Mutations in a nanobody designed against a DUF559 domain-containing protein

The target was a DUF559 domain-containing protein from an unclassified Asticcacaulis.

Target sequence: MSLPERLLWARLKHRDKGLPVFKRQYPFAPYVFDFYCAKLKLIIEIDGWSHNVGDQPEKDEFRDAFLLERGFEIMRISAQDILSDPDDIADGIYRYTAERVRQRH

Starting nanobody, numbered sequentially rather than by an antibody scheme: EVQLVESGGGLVQPGGSLRLSCVGSGRITYIHSMGWYRQAPGQEPEFLARIKFSGKTTYADSVKGRFTISRDLAKSTVYLQMDYLKPEDTAVYYCNARYGSGSQEAWGQGTQVTVSS

All structures and effects reported here were computed predictions, not measurements.

Trial 1 introduced R27K, K52E and F53A into the starting nanobody. Binder R27 had no steady partner, K52 formed a salt bridge with target D88, and F53 lay against target M75, G92, I93 and Y96. Against the parent sequence (the best design so far), the variant was at a large disadvantage in predicted binding and was discarded. It could not be placed reliably on the target. Removing the ring probably emptied a hydrophobic site, and E52 may have repelled target D88.

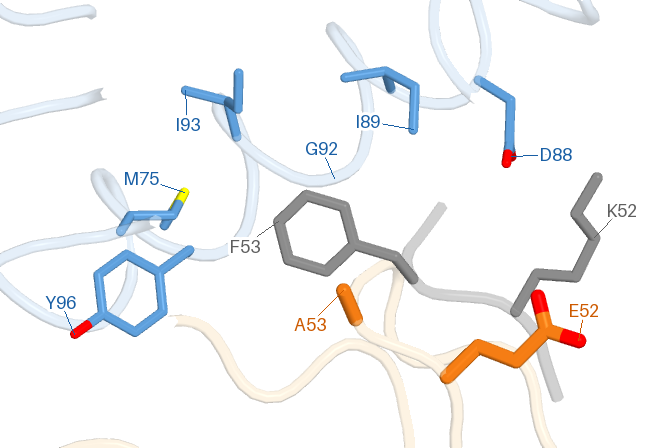
Binder F53A and K52E are shown near target M75, D88, I93 and Y96, with old side chains gray, new ones orange and target residues blue. The close-ups each come from a single predicted structure, whose polar contacts are dashed; only those that persist from model to model count as bonds in the text.

Trial 2 combined T29V, S54G and S103G. Binder T29 touched target E73 and hydrogen-bonded to the I74 backbone, S54 bonded to target D88 and R95, and S103 had no steady contact. These mutations were expected to strengthen the complex greatly, and the variant became the parent sequence. V29 rested on target E73, M75 and Y96, G54 made a backbone-to-backbone hydrogen bond with target D88, and the K52 salt bridge moved to target D85. Added nonpolar contact and a closer backbone approach may both have helped.

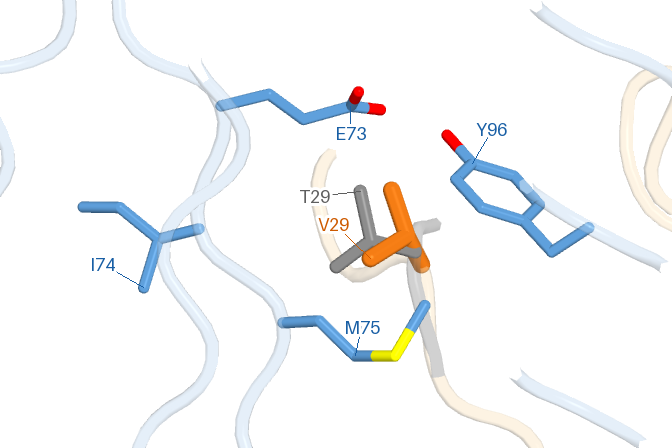
Binder T29V is shown with target E73, I74, M75 and Y96.

Trial 3 tested V29P, Y30F and K56S. Binder V29 touched target E73, M75 and Y96, Y30 lay along target R76, I77 and I89 and hydrogen-bonded to D81, and K56 paired with target D85. The changes sharply decreased predicted affinity and were dropped. P29 made no steady contact, F30 kept most of the ring packing but lost target D81, and S56 only grazed target D88. Losses at all three sites plausibly contributed.

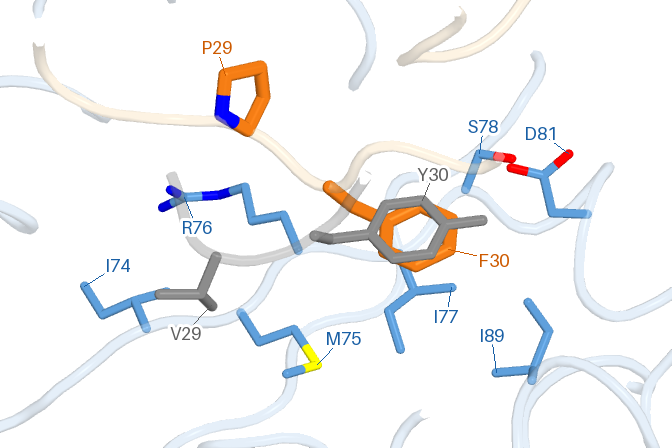
Binder Y30F and V29P are shown with target M75, R76, I77, D81 and I89.

Trial 4 introduced K56R, R98I and Q104E. Binder K56 formed a salt bridge with target D85, while R98 and Q104 had no steady partners. For this variant, predicted affinity improved, and all three mutations were carried forward. R56 bridged both target D85 and D88, although V29 lost target Y96 and H32 drew back from target D81. The broad guanidinium group may have suited the paired carboxylates, but indirect effects of the CDR3 mutations could not be excluded.

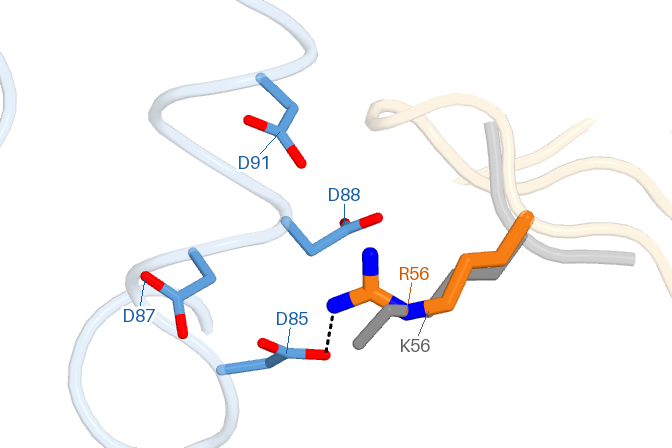
Binder K56R is shown with target D85, D87, D88 and D91.

Trial 5 paired Y30K with S101L. Binder Y30 contacted target R76, I77, D81 and I89, while S101 hydrogen-bonded to target D47 and touched R76 and S78. Compared with the parent sequence, the pair produced much looser predicted binding and was rejected. K30 reached only target R76, and L101 sat against target D47 and G48 without a hydrogen bond. Lysine probably could not replace the flat ring, nor leucine the hydroxyl.

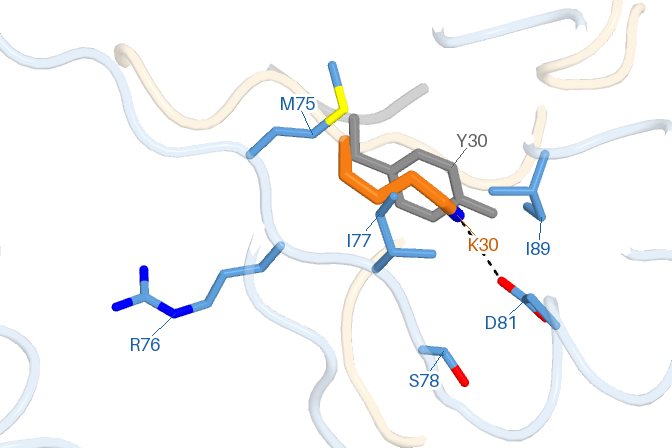
Binder Y30K is shown with target R76, I77, D81 and I89.

Trial 6 made F53Y, G54R and G55V in CDR2. Binder F53 nestled among target M75, I89, G92 and I93, the G54 backbone bonded to target D88 and R95, and G55 brushed those two residues. In predicted binding, the advantage lay heavily with the parent sequence, which was kept. No dependable arrangement of the complex emerged, perhaps because the added bulk crowded a loop lying close against the target helix.

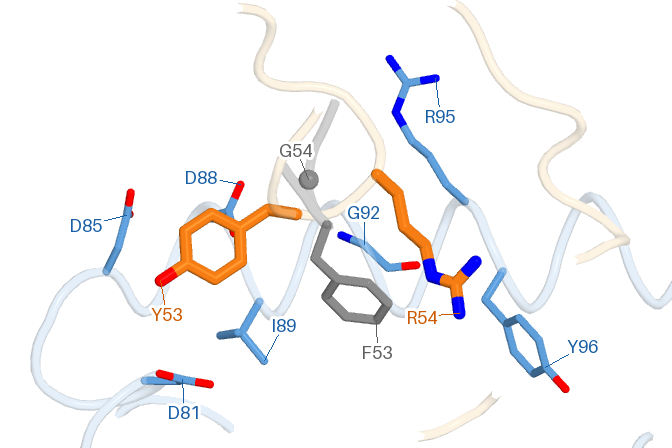
Binder F53Y and G54R are overlaid on the parent pose near target D88, I89, G92 and R95.

Trial 7 combined V29F, G54D and G55E. Binder V29 by then had no steady contact, while G54 bonded to target D88 and R95 and G55 skimmed them. The mutations were expected to weaken the complex severely and were not retained. The binder's position became uncertain. Two new carboxylates near target D88 and D91 could have caused repulsion as well as crowding.

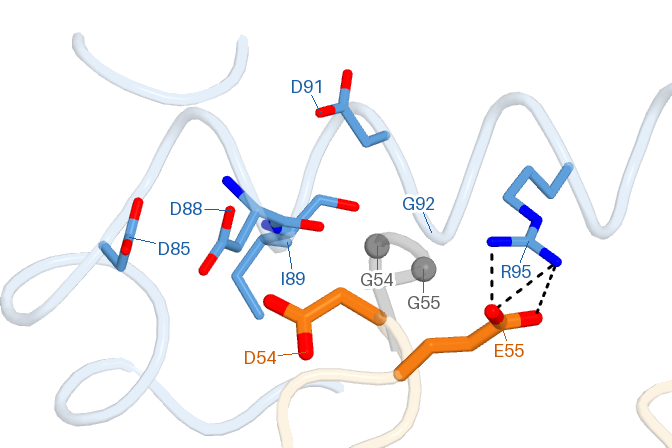
Binder G54D and G55E are shown with target D85, D88, D91 and R95.

Trial 8 tested Y30H and G55N. Binder Y30 engaged target R76, I77, D81 and I89, whereas G55 scarcely reached target D88 and R95. These changes greatly decreased modelled affinity, and the parent sequence stood. New contacts could not be assigned with confidence. The smaller, more polar histidine may have covered the target isoleucines poorly, and asparagine may have disturbed the CDR2 turn.

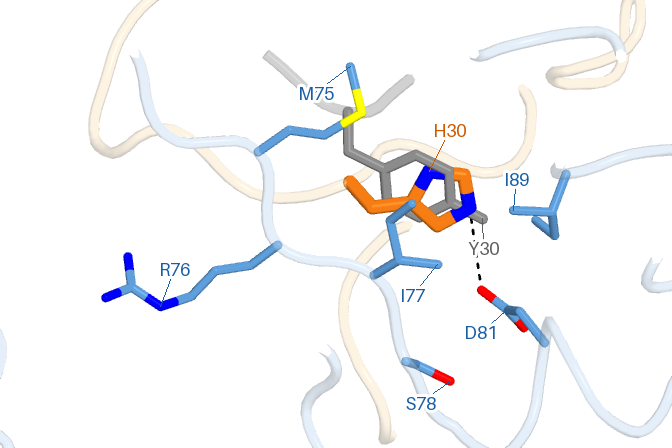
Binder Y30H is shown with target R76, I77, D81 and I89.

Trial 9 introduced R56H and G100Q. Binder R56 formed salt bridges with target D85 and D88, and G100 had no steady partner. Predicted affinity held about steady, and the parent sequence was retained. H56 lost both bridges, Q100 touched target S78, V29 regained target Y96, and S101 switched its hydrogen bonding from target D47 to D81. Either the bridges mattered little or the new contacts offset their loss.

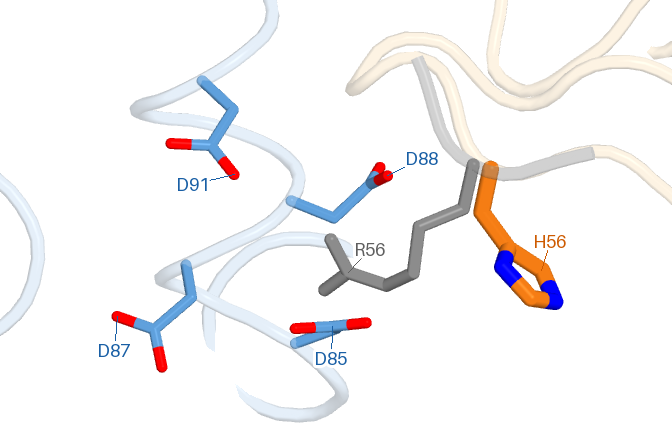
Binder R56H is shown with target D85, D87, D88 and D91.

Trial 10 paired F53I with G100N. Binder F53 rested on target M75, I89, G92 and I93, while G100 made no lasting contact. Relative to the parent sequence, the pair gave far looser predicted binding and was discarded. No well-defined complex was obtained. A branched aliphatic side chain probably could not fill the ring's site, although a contribution from G100N remained possible.

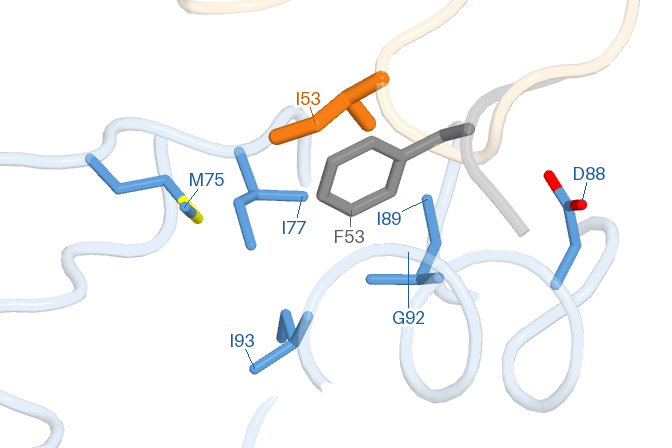
Binder F53I is shown with target M75, I89, G92 and I93.

Trial 11 made V29M and H32K in CDR1. Binder V29 lacked a steady partner, and H32 only grazed target D81. Against the parent sequence, the variant had the advantage in predicted binding and replaced it. M29 spanned target E73, I74, M75 and Y96, K32 formed a salt bridge with target D81, and R27 gained one with target E73. Longer nonpolar reach and better charge pairing were both plausible causes.

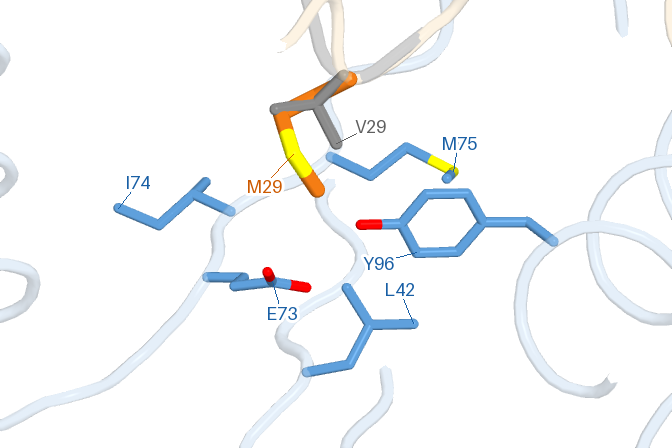
Binder V29M is shown with target E73, I74, M75 and Y96.

Trial 12 combined R27Y, K32R and G55W. Binder R27 paired with target E73 near the like-charged R100, K32 paired with target D81, and G55 brushed target D88 and R95. The mutations were expected to weaken the complex and were dropped. Y27 touched target L68 and bonded to the I74 backbone, R32 kept its bridge, and W55 leaned on target R95, which lost its hydrogen bond to binder G54. That loss, along with the missing bridge to target E73, may have outweighed the gains.

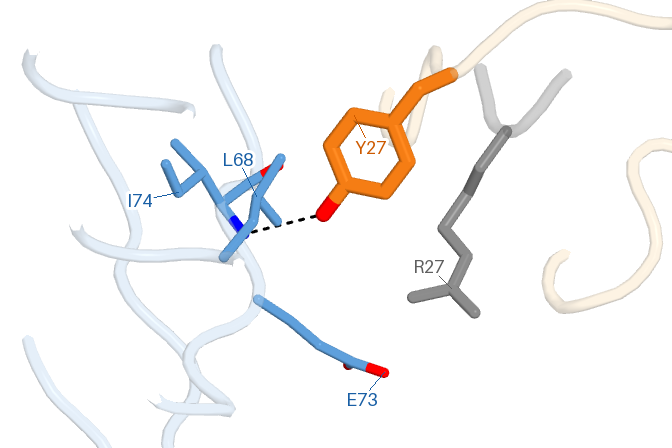
Binder R27Y is shown with target L68, E73 and I74, with the earlier binder overlaid on the new pose.

Trial 13 tested Y30N and S101R. Binder Y30 contacted target R76, I77, D81 and I89, and S101 contacted target D47, R76 and S78. The changes steeply lowered predicted affinity and were rejected. N30 retained only target R76. R101 formed salt bridges with target D47 and D60 but approached the positive R76, and binder R27 lost target E73. The new ion pairs apparently could not make up for the lost tyrosine contacts.

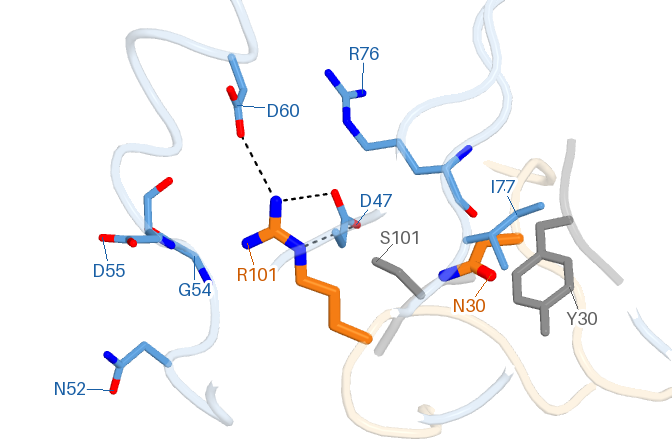
Binder S101R and Y30N are shown with target D47, D60, R76 and I77.

Trial 14 introduced M29N, G54K and G55Q. Binder M29 lay across target E73, I74, M75 and Y96, while G54 bonded to target D88 and R95 and G55 skimmed them. For this variant, computed affinity declined greatly, and the parent sequence was kept. The binder had no reliable placement. Since both charges at binder position 54 had now accompanied large losses, bulk seemed a likelier problem there than charge, though the other mutations may have contributed.

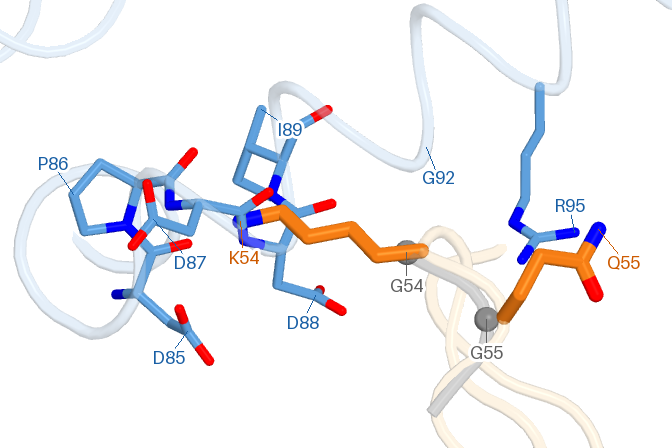
Binder G54K and G55Q are overlaid on the parent pose near target D85, D88, G92 and R95.

Trial 15 combined Y30F, R56H and S101N. Binder Y30 hydrogen-bonded to target D81 while covering R76, I77 and I89, R56 bridged target D85 and D88, and S101 touched target D47, R76 and S78. Compared with the parent sequence, the set produced much looser predicted binding and was discarded. F30 kept only target I77 and I89, H56 had no steady contact, and N101 kept only a hydrogen bond to target D47. Because R56H had been tolerated in trial 9, the other two mutations were the likelier causes.

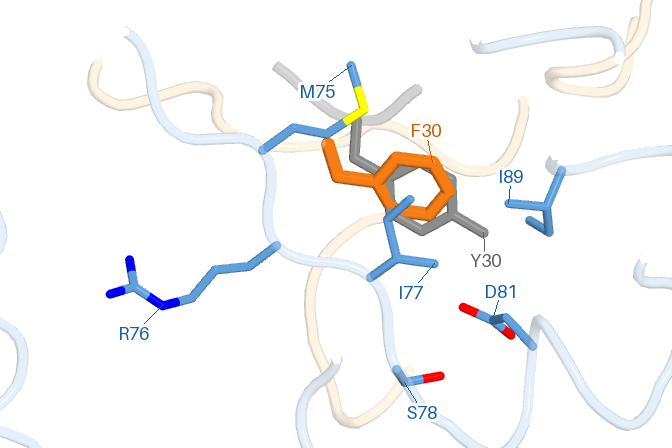
Binder Y30F is shown with target R76, I77, D81 and I89.

Trial 16 tested R27Y, Y30W and S101T. Binder R27 paired with target E73, Y30 engaged target R76, I77, D81 and I89, and S101 touched target D47, R76 and S78. Predicted binding strongly favored the parent sequence, which was retained. Y27 touched target L68, W30 lay on target M75, I77, D81 and I89, and T101 kept the serine's neighbors. The salt bridge and the hydrogen bonds to target D81 and D47 were gone, suggesting that packing alone was insufficient.

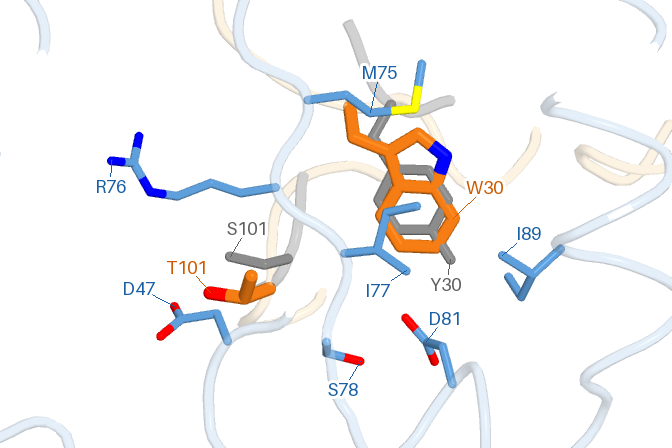
Binder Y30W and S101T are shown with target D47, R76, I77, D81 and I89.

The best design overall came from trial 11 and was predicted to bind far more strongly than the starting nanobody, with a confidently modelled interface. It carried T29M, H32K, S54G, K56R, R98I, S103G and Q104E.

Final sequence: EVQLVESGGGLVQPGGSLRLSCVGSGRIMYIKSMGWYRQAPGQEPEFLARIKFGGRTTYADSVKGRFTISRDLAKSTVYLQMDYLKPEDTAVYYCNAIYGSGGEEAWGQGTQVTVSS

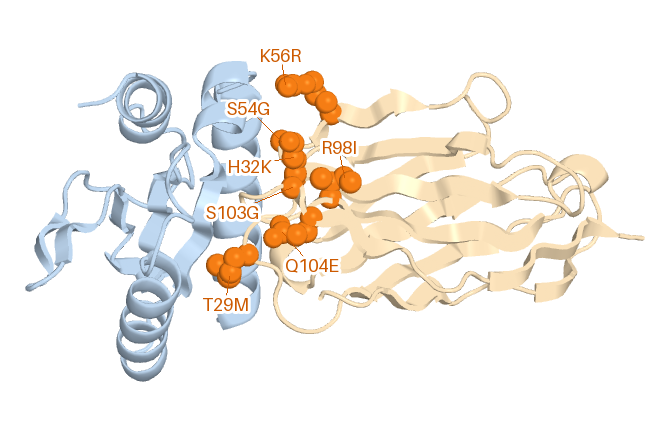
The final complex is shown with the target pale blue, the binder pale orange and side chains that differ from the start as orange spheres.

No mutation was tested alone, so preferences at single positions remained inferences. The predictions favored two aromatic anchors on the binder: Y30, with its ring on target I77 and I89 and a hydrogen bond to D81, and F53, among target M75, I89, G92 and I93. They also favored glycines at binder positions 54 and 55 beside target D88 and R95, a flexible nonpolar M29 reaching target M75 and Y96, and a small S101 bonding to target D47. Basic binder residues matched the surrounding acids, with R27 at target E73, K32 at target D81, and K52 and the more dispensable R56 at target D85 and D88. Binder framework residues L73 and A74, never varied, added contacts around target Y96 and E99. The predictions disfavored variants that replaced either anchor, enlarged the two CDR2 glycines, put acidic residues in that loop, or gave up the Y30 and S101 hydrogen bonds for extra bulk.